The target is the enamine deaminase RidA from Phyllobacterium.

Target sequence: MQRIVHNPDERIYPATPDYVHALEIHDPQRIVYLSGTMGLDTAGAAGRNLSEQLDLVWSNIRVILASAGMTVANIVRVTSYLRDAAFAPENQNARVTALQGNIVPTTAIVVQTLSADWLIELEIIAAA

Starting minibinder: SYTAEELKEIREMLEFAENQYELLKKAAEAKSMDEIIEAYMSMGFDEKQLKSFKDKKLLASAYSQIEFLEQAMEVLRKKL

Co-folded model of the target and the binder:
Amino acid sequence: MQRIVHNPDERIYPATPDYVHALEIHDPQRIVYLSGTMGLDTAGAAGRNLSEQLDLVWSNIRVILASAGMTVANIVRVTSYLRDAAFAPENQNARVTALQGNIVPTTAIVVQTLSADWLIELEIIAAA
Amino acid sequence: SYTAEELKEIREMLEFAENQYELLKKAAEAKSMDEIIEAYMSMGFDEKQLKSFKDKKLLASAYSQIEFLEQAMEVLRKKL
Repeated sequence: MQRIVHNPDERIYPATPDYVHALEIHDPQRIVYLSGTMGLDTAGAAGRNLSEQLDLVWSNIRVILASAGMTVANIVRVTSYLRDAAFAPENQNARVTALQGNIVPTTAIVVQTLSADWLIELEIIAAA
Repeated sequence: SYTAEELKEIREMLEFAENQYELLKKAAEAKSMDEIIEAYMSMGFDEKQLKSFKDKKLLASAYSQIEFLEQAMEVLRKKL
């Protein structure tokens, strides 16, 4: 699988260093689409605050990826669904930390999650 | 209306954003690429990606990140 970054800096607003405008994938052998993943513990209870839910959601993502023989290095796109715009700085920090130098296209948007307890929900696409 | 515990969490989120804002703004105003990189790395950003930016683009990116933090701080302050 080849990964080609398209991050133009002319005639478009600049990306911040946490993402690129596009990532092109050539000849993937596997593509894994994760369901929306929440910051829930093994009993399905949401973490008590944003920090706990961010830790849980990334832990859950790593478990799902490992079941496919993948790591965060295989992630090719992250979509963040935030219940409140106030969560955006901590969400960005948790994402860049969790990706361990893997820079991918991302979207973050404010939504009404299906449960008020779900402060954040992430949607991940991975490839190898 | 927020509970006392919720207000504490909002204040902590605001402090987090304010600390990042202050560090990055100081670096950008000094036009110090090393300090901008250092500020971004303290926020978890990848060093290789940061060093791949030309100076003018990294500085422009820093001002975009400052605006992002300003917007988040405004939202948080309205909750208090």

Every structure and outcome here is a computed prediction, and none comes from an experiment.

## Variant 1: positions 13 and 20

Problem. On the binder's first helix, M13 rests against target L50 and F87, while Q20 grazes target P89 and N93. Would M13H with Q20R improve the binder?

Solution. Probably not; it looks worse. H13 keeps those contacts and hydrogen-bonds to target E90, and R20 bonds to target Q92 and N93. Binder Q65 and M43 lose their bonds to that same pair, so the gains may come at the expense of existing contacts. The starting design remains the parent, the best so far.

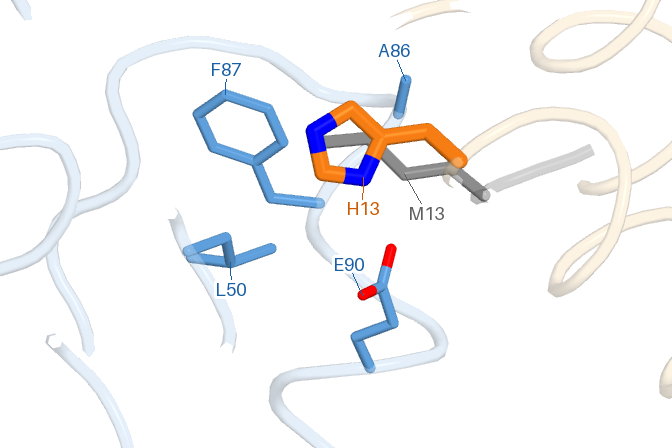
M13H, with the old side chain gray, the new one orange, and target L50, F87 and E90 blue. Each close-up shows one of several predicted models, with close polar atoms joined by dashes; the description keeps to bonds found in a majority of the models.

## Variant 2: positions 50 and 75

Problem. Binder L50, on helix 3, touches target P17, and V75, on helix 4, touches target A86. Do L50A and V75S improve predicted binding?

Solution. No, it is far worse. The binder cannot be placed reliably, so contacts cannot tell us which change is responsible.

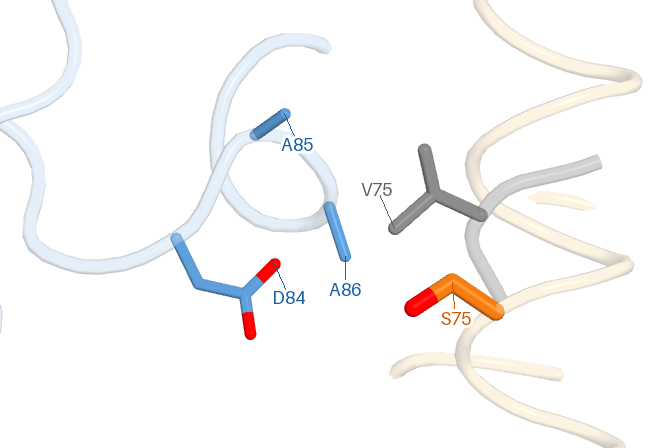
V75S beside target D84, A85 and A86.

## Variant 3: position 57

Problem. Binder K57, on helix 4, hydrogen-bonds to the backbone of target D9. True or false: K57F is predicted to bind less tightly than the parent.

Solution. True, by a wide margin. The ring lies against target A15, T16 and P17 instead. It cannot donate a hydrogen bond, which probably costs the attachment at D9.

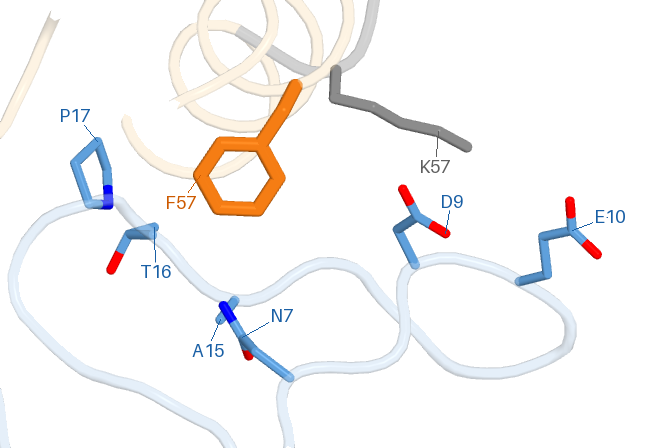
K57F with target D9, A15, T16 and P17.

## Variant 4: positions 35 and 57

Problem. Binder E35, on helix 2, has no lasting target contact, while K57 bonds to target D9. Do E35G and K57R make the binder less effective?

Solution. No, it is predicted to be more effective, and both changes enter the parent. R57 hydrogen-bonds to the backbone of target P8, D9 and I12 and leans on P14. Binder K54 also gains a salt bridge to target D9. Arginine's broad, donor-rich tip plausibly suits this loop, though this variant alone cannot separate the changes.

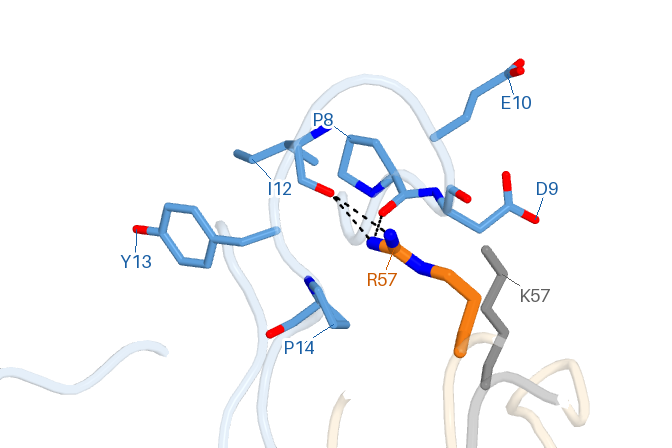
K57R with target P8, D9, I12 and P14.

## Variant 5: position 57

Problem. Binder R57 now bonds to the target backbone at P8, D9 and I12. Would R57K, with G35 retained, make the binder better?

Solution. Probably not; it looks worse. Lysine forms a salt bridge with target D9 but gives up the backbone bonds, and binder K54 loses its own bridge. This isolates arginine's contribution and suggests that positive charge alone cannot match it.

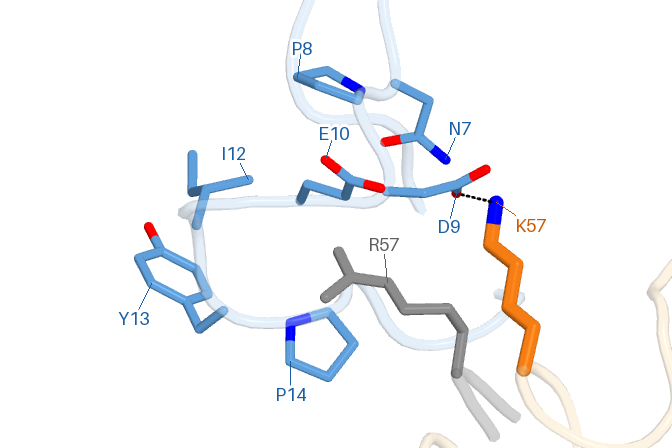
R57K with target P8, D9 and I12.

## Variant 6: positions 20 and 53

Problem. Binder Q20 brushes target N93, and F53, in a binder loop, covers target P17. Do Q20E and F53D strengthen binding?

Solution. No, predicted binding falls sharply. E20 hydrogen-bonds to target N93, but D53 finds no steady partner. Losing the ring against proline is one likely cost, and adding negative charge near an acidic surface may be another.

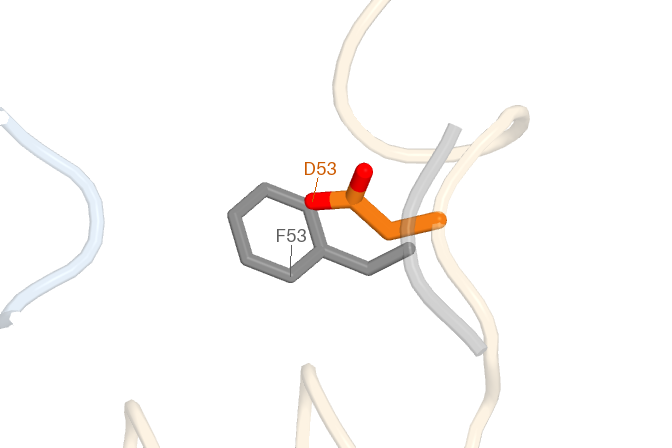
F53D, with the old binder overlaid on the new pose and no target residue near enough to draw.

## Variant 7: positions 13 and 20

Problem. Binder M13 contacts target F87, and Q20 skims target N93. True or false: M13D with Q20D weakens predicted binding.

Solution. True, and greatly. D13 trades a nonpolar contact for a negative charge near target E90, while D20 makes no stable contact. Repulsion and lost packing probably both contribute.

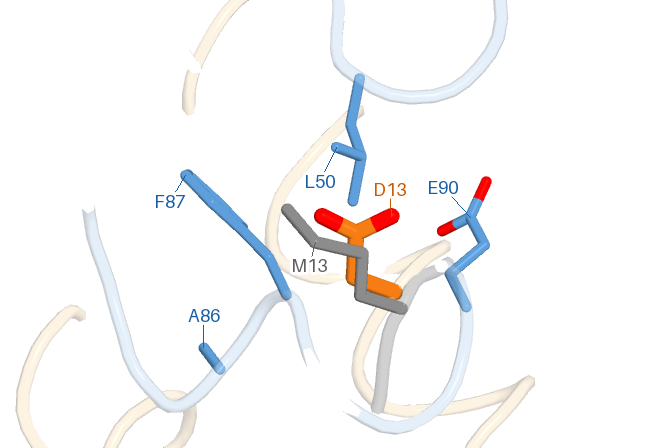
M13D near target L50, F87 and E90.

## Variant 8: position 57

Problem. Binder R57 both bonds to the target loop's backbone and lies against its D9 and P14. Does R57W render the binder less effective?

Solution. Yes, in the prediction. Tryptophan spreads over target P8, D9, P14 and A15 without making the backbone bonds. Broad contact apparently does not replace them.

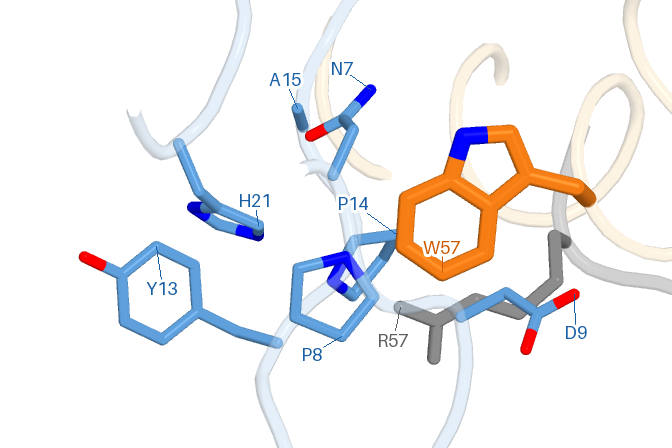
R57W with target P8, D9, P14 and A15.

## Variant 9: positions 46 and 79

Problem. Binder loop residue D46 grazes target G101 and I103, and K79, on helix 4, forms a salt bridge with target D84. Would D46N with K79E help?

Solution. Probably not; it looks much worse. N46 still grazes target G101, but E79 loses the bridge. The charge reversal is the likelier cause, although it is not tested alone.

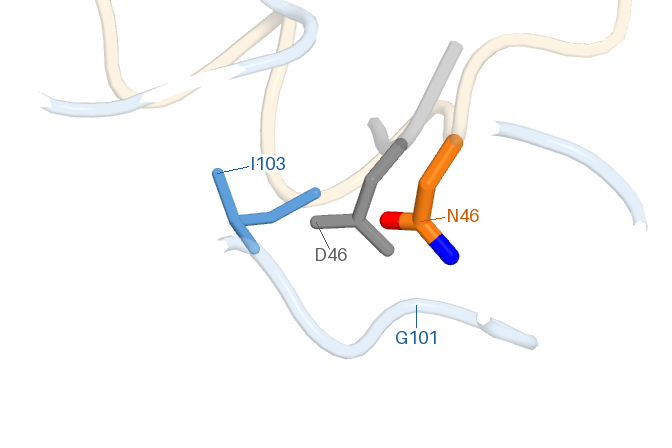
D46N near target G101 and I103.

## Variant 10: position 53

Problem. Binder F53 sits against target P17. Does F53Y improve binding?

Solution. Yes, predicted binding goes up, and Y53 joins the parent. Tyrosine keeps the proline contact and adds a hydrogen bond to the backbone of target A15, presumably through its hydroxyl. That seems to outweigh the loss of binder S61's bond to the same residue.

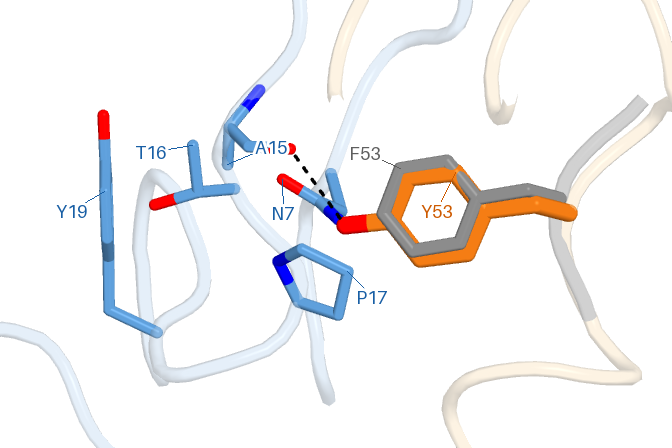
F53Y with target A15, T16 and P17.

## Variant 11: positions 57 and 65

Problem. On binder helix 4, R57 holds the target loop around D9, and Q65 hydrogen-bonds to target Q92. True or false: R57I with Q65E loosens predicted binding.

Solution. True, by a lot. I57 merely touches target D9. E65 keeps its bond but brings a negative charge near target D18. Lost backbone bonds and repulsion could each matter.

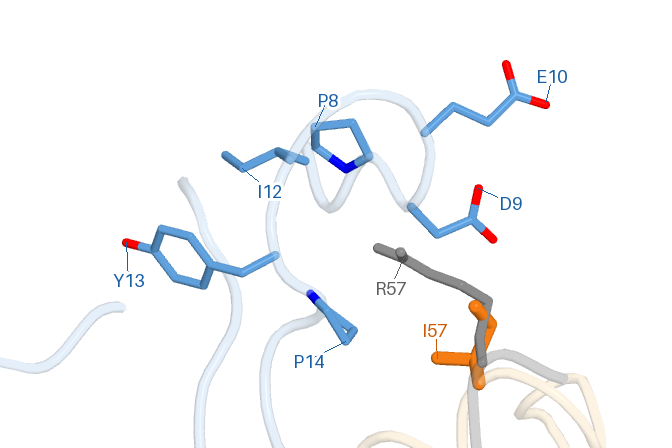
R57I with target P8, D9 and I12.

## Variant 12: positions 57 and 58

Problem. Binder R57 bonds to target P8, D9 and I12, while neighbouring L58 just reaches target P17. Do R57D and L58E make the binder less effective?

Solution. Yes, it is predicted to be far less effective. Neither new residue holds a target contact. Carboxylates cannot donate hydrogen bonds to backbone carbonyls, and this acidic loop probably repels them.

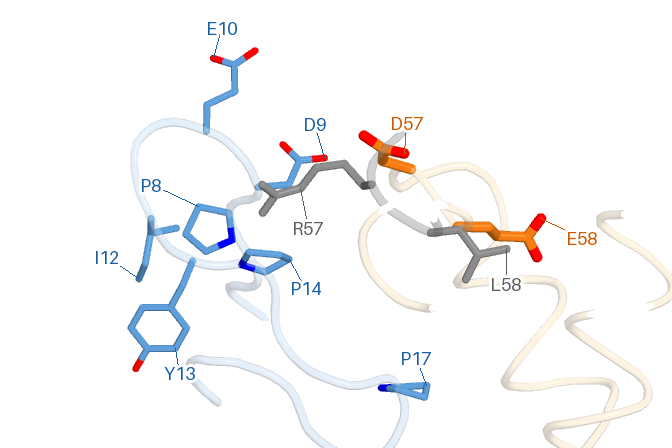
R57D and L58E with target D9, E10, P14 and P17.

## Variant 13: position 20

Problem. Binder Q20 makes only glancing contact with target N93. Would Q20R alone make the binder better?

Solution. Probably, yes, and it is carried forward. R20 lies along target N93 and hydrogen-bonds to it, while binder M43 loses its bond there. Arginine's reach likely helps. This casts suspicion on M13H in variant 1, though the parent there is different.

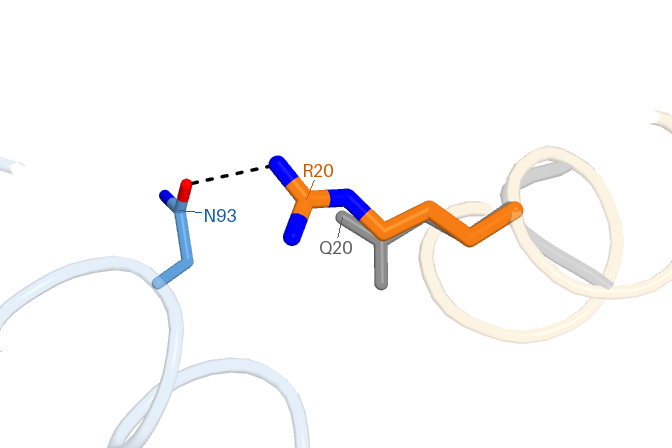
Q20R beside target N93.

## Variant 14: positions 20 and 57

Problem. Binder R20 bonds to target N93, and R57 to the target backbone around D9. Do R20Q and R57K improve binding?

Solution. No, the variant is predicted to bind worse. Q20 only brushes target P89 and N93, and K57 swaps the backbone bonds for a salt bridge to target D9. This agrees with the single changes, which favor arginine at each position.

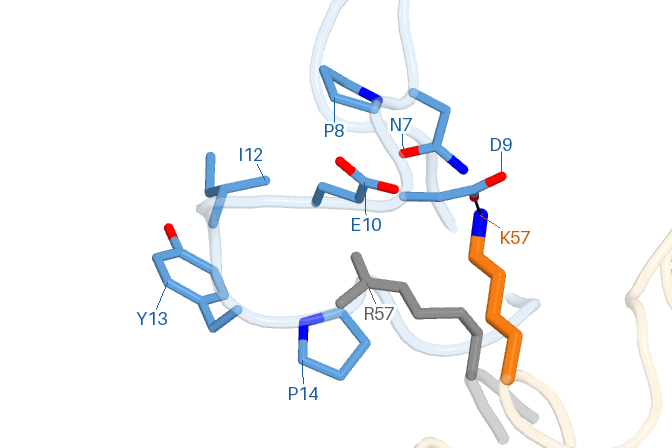
R57K with target P8, D9, I12 and P14.

## Variant 15: positions 57 and 79

Problem. Binder R57 bonds to target P8, D9 and I12, and K79 pairs with target D84. True or false: R57H with K79L is expected to bind less tightly than the parent.

Solution. True, much less. The shorter histidine still touches target P14 but bonds only to D9, and leucine cannot form the salt bridge. Loosening both ends of helix 4 may explain the drop.

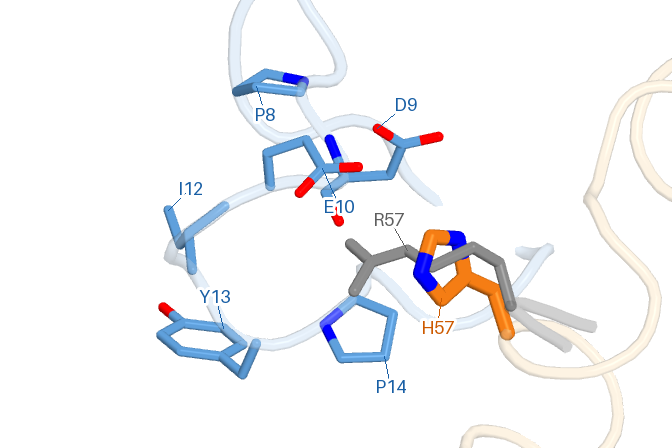
R57H with target D9 and P14.

## Variant 16: positions 71 and 75

Problem. On binder helix 4, Q71 has no regular target partner, and V75 rests on target A86. Do Q71I and V75S render the binder less effective?

Solution. No, predicted binding improves, and both are kept. S75 retains the contact and hydrogen-bonds to target D84, while I71 grazes target A85. The new bond is a plausible reason, but neither change is isolated. In hindsight, L50A looks the likelier problem in variant 2.

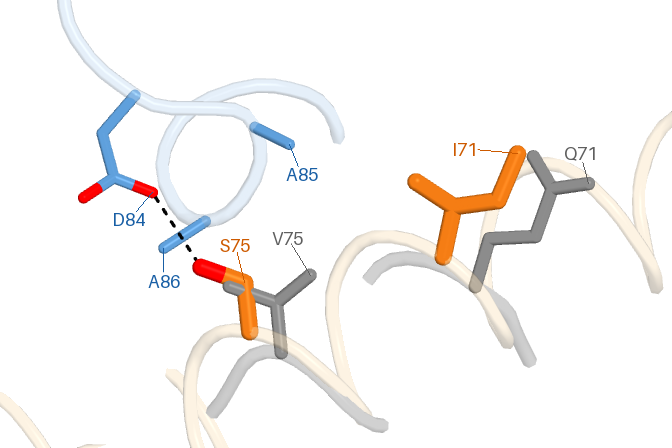
V75S and Q71I with target D84, A85 and A86.

## Variant 17: positions 40 and 45

Problem. Binder Y40, on helix 2, touches target P17, and loop residue F45 meets target P17, D18, Q92 and V96. Would Y40Q with F45W be an improvement?

Solution. Probably not; it looks far worse. W45 keeps those contacts and bonds to target N93, but Q40 and binder Q49 both lose target P17. Thinner packing around the proline, or tryptophan's bulk, may be responsible.

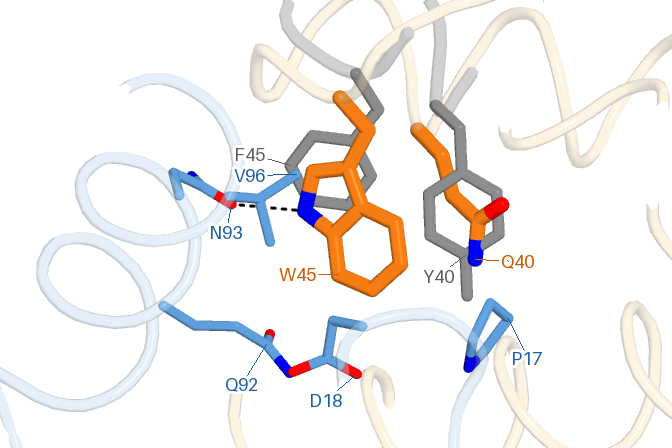
F45W and Y40Q, with the old binder overlaid on the new pose, near target P17, D18, Q92, N93 and V96.

## Variant 18: position 76

Problem. Binder L76, on helix 4, lies against target A86. Does L76A improve binding?

Solution. No, predicted binding stays about the same, and the parent keeps leucine. Alanine scarcely reaches target A86, suggesting that this contact contributes little.

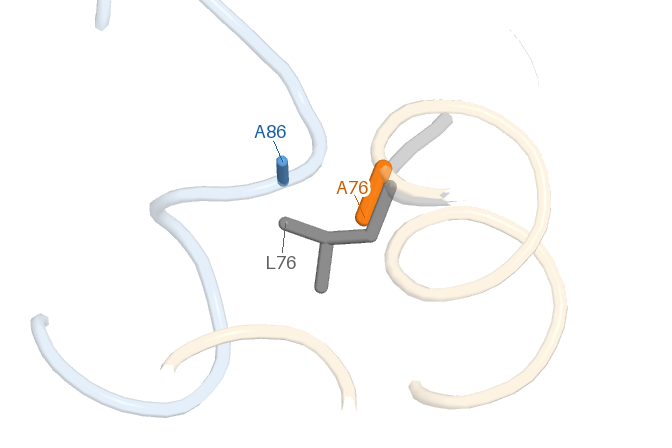
L76A beside target A86.

## What the target wants

The best design is variant 16, which carries Q20R, E35G, F53Y, K57R, Q71I and V75S. It is predicted to be far better than the start, with a confidently modelled interface.

Final sequence: SYTAEELKEIREMLEFAENRYELLKKAAEAKSMDGIIEAYMSMGFDEKQLKSYKDKRLLASAYSQIEFLEIAMESLRKKL

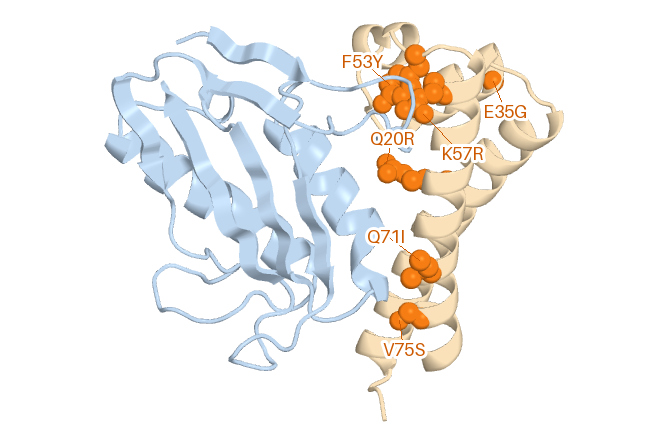
The final complex, with the target pale blue, the binder pale orange and side chains that differ from the start as orange spheres.

Along the target loop from P8 to P17, the predictions favor hydrogen bonds to the backbone and nonpolar cover for P17. Arginine at binder position 57 does better than lysine or tryptophan, and tyrosine at 53 supplies both a bond and a ring. Binder Y40, F45 and L50 seem worth keeping around that proline, although they are changed only in pairs.

Across target D84 to N93, the predictions favor arginine at binder position 20. Paired changes also point to a nonpolar residue at 13, a positive charge at 79 and perhaps a small hydrogen-bond donor at 75, while 76 tolerates alanine. The predictions disfavor stripping side chains from around target P17 and placing acidic ones near target D9, D18, D84 or E90.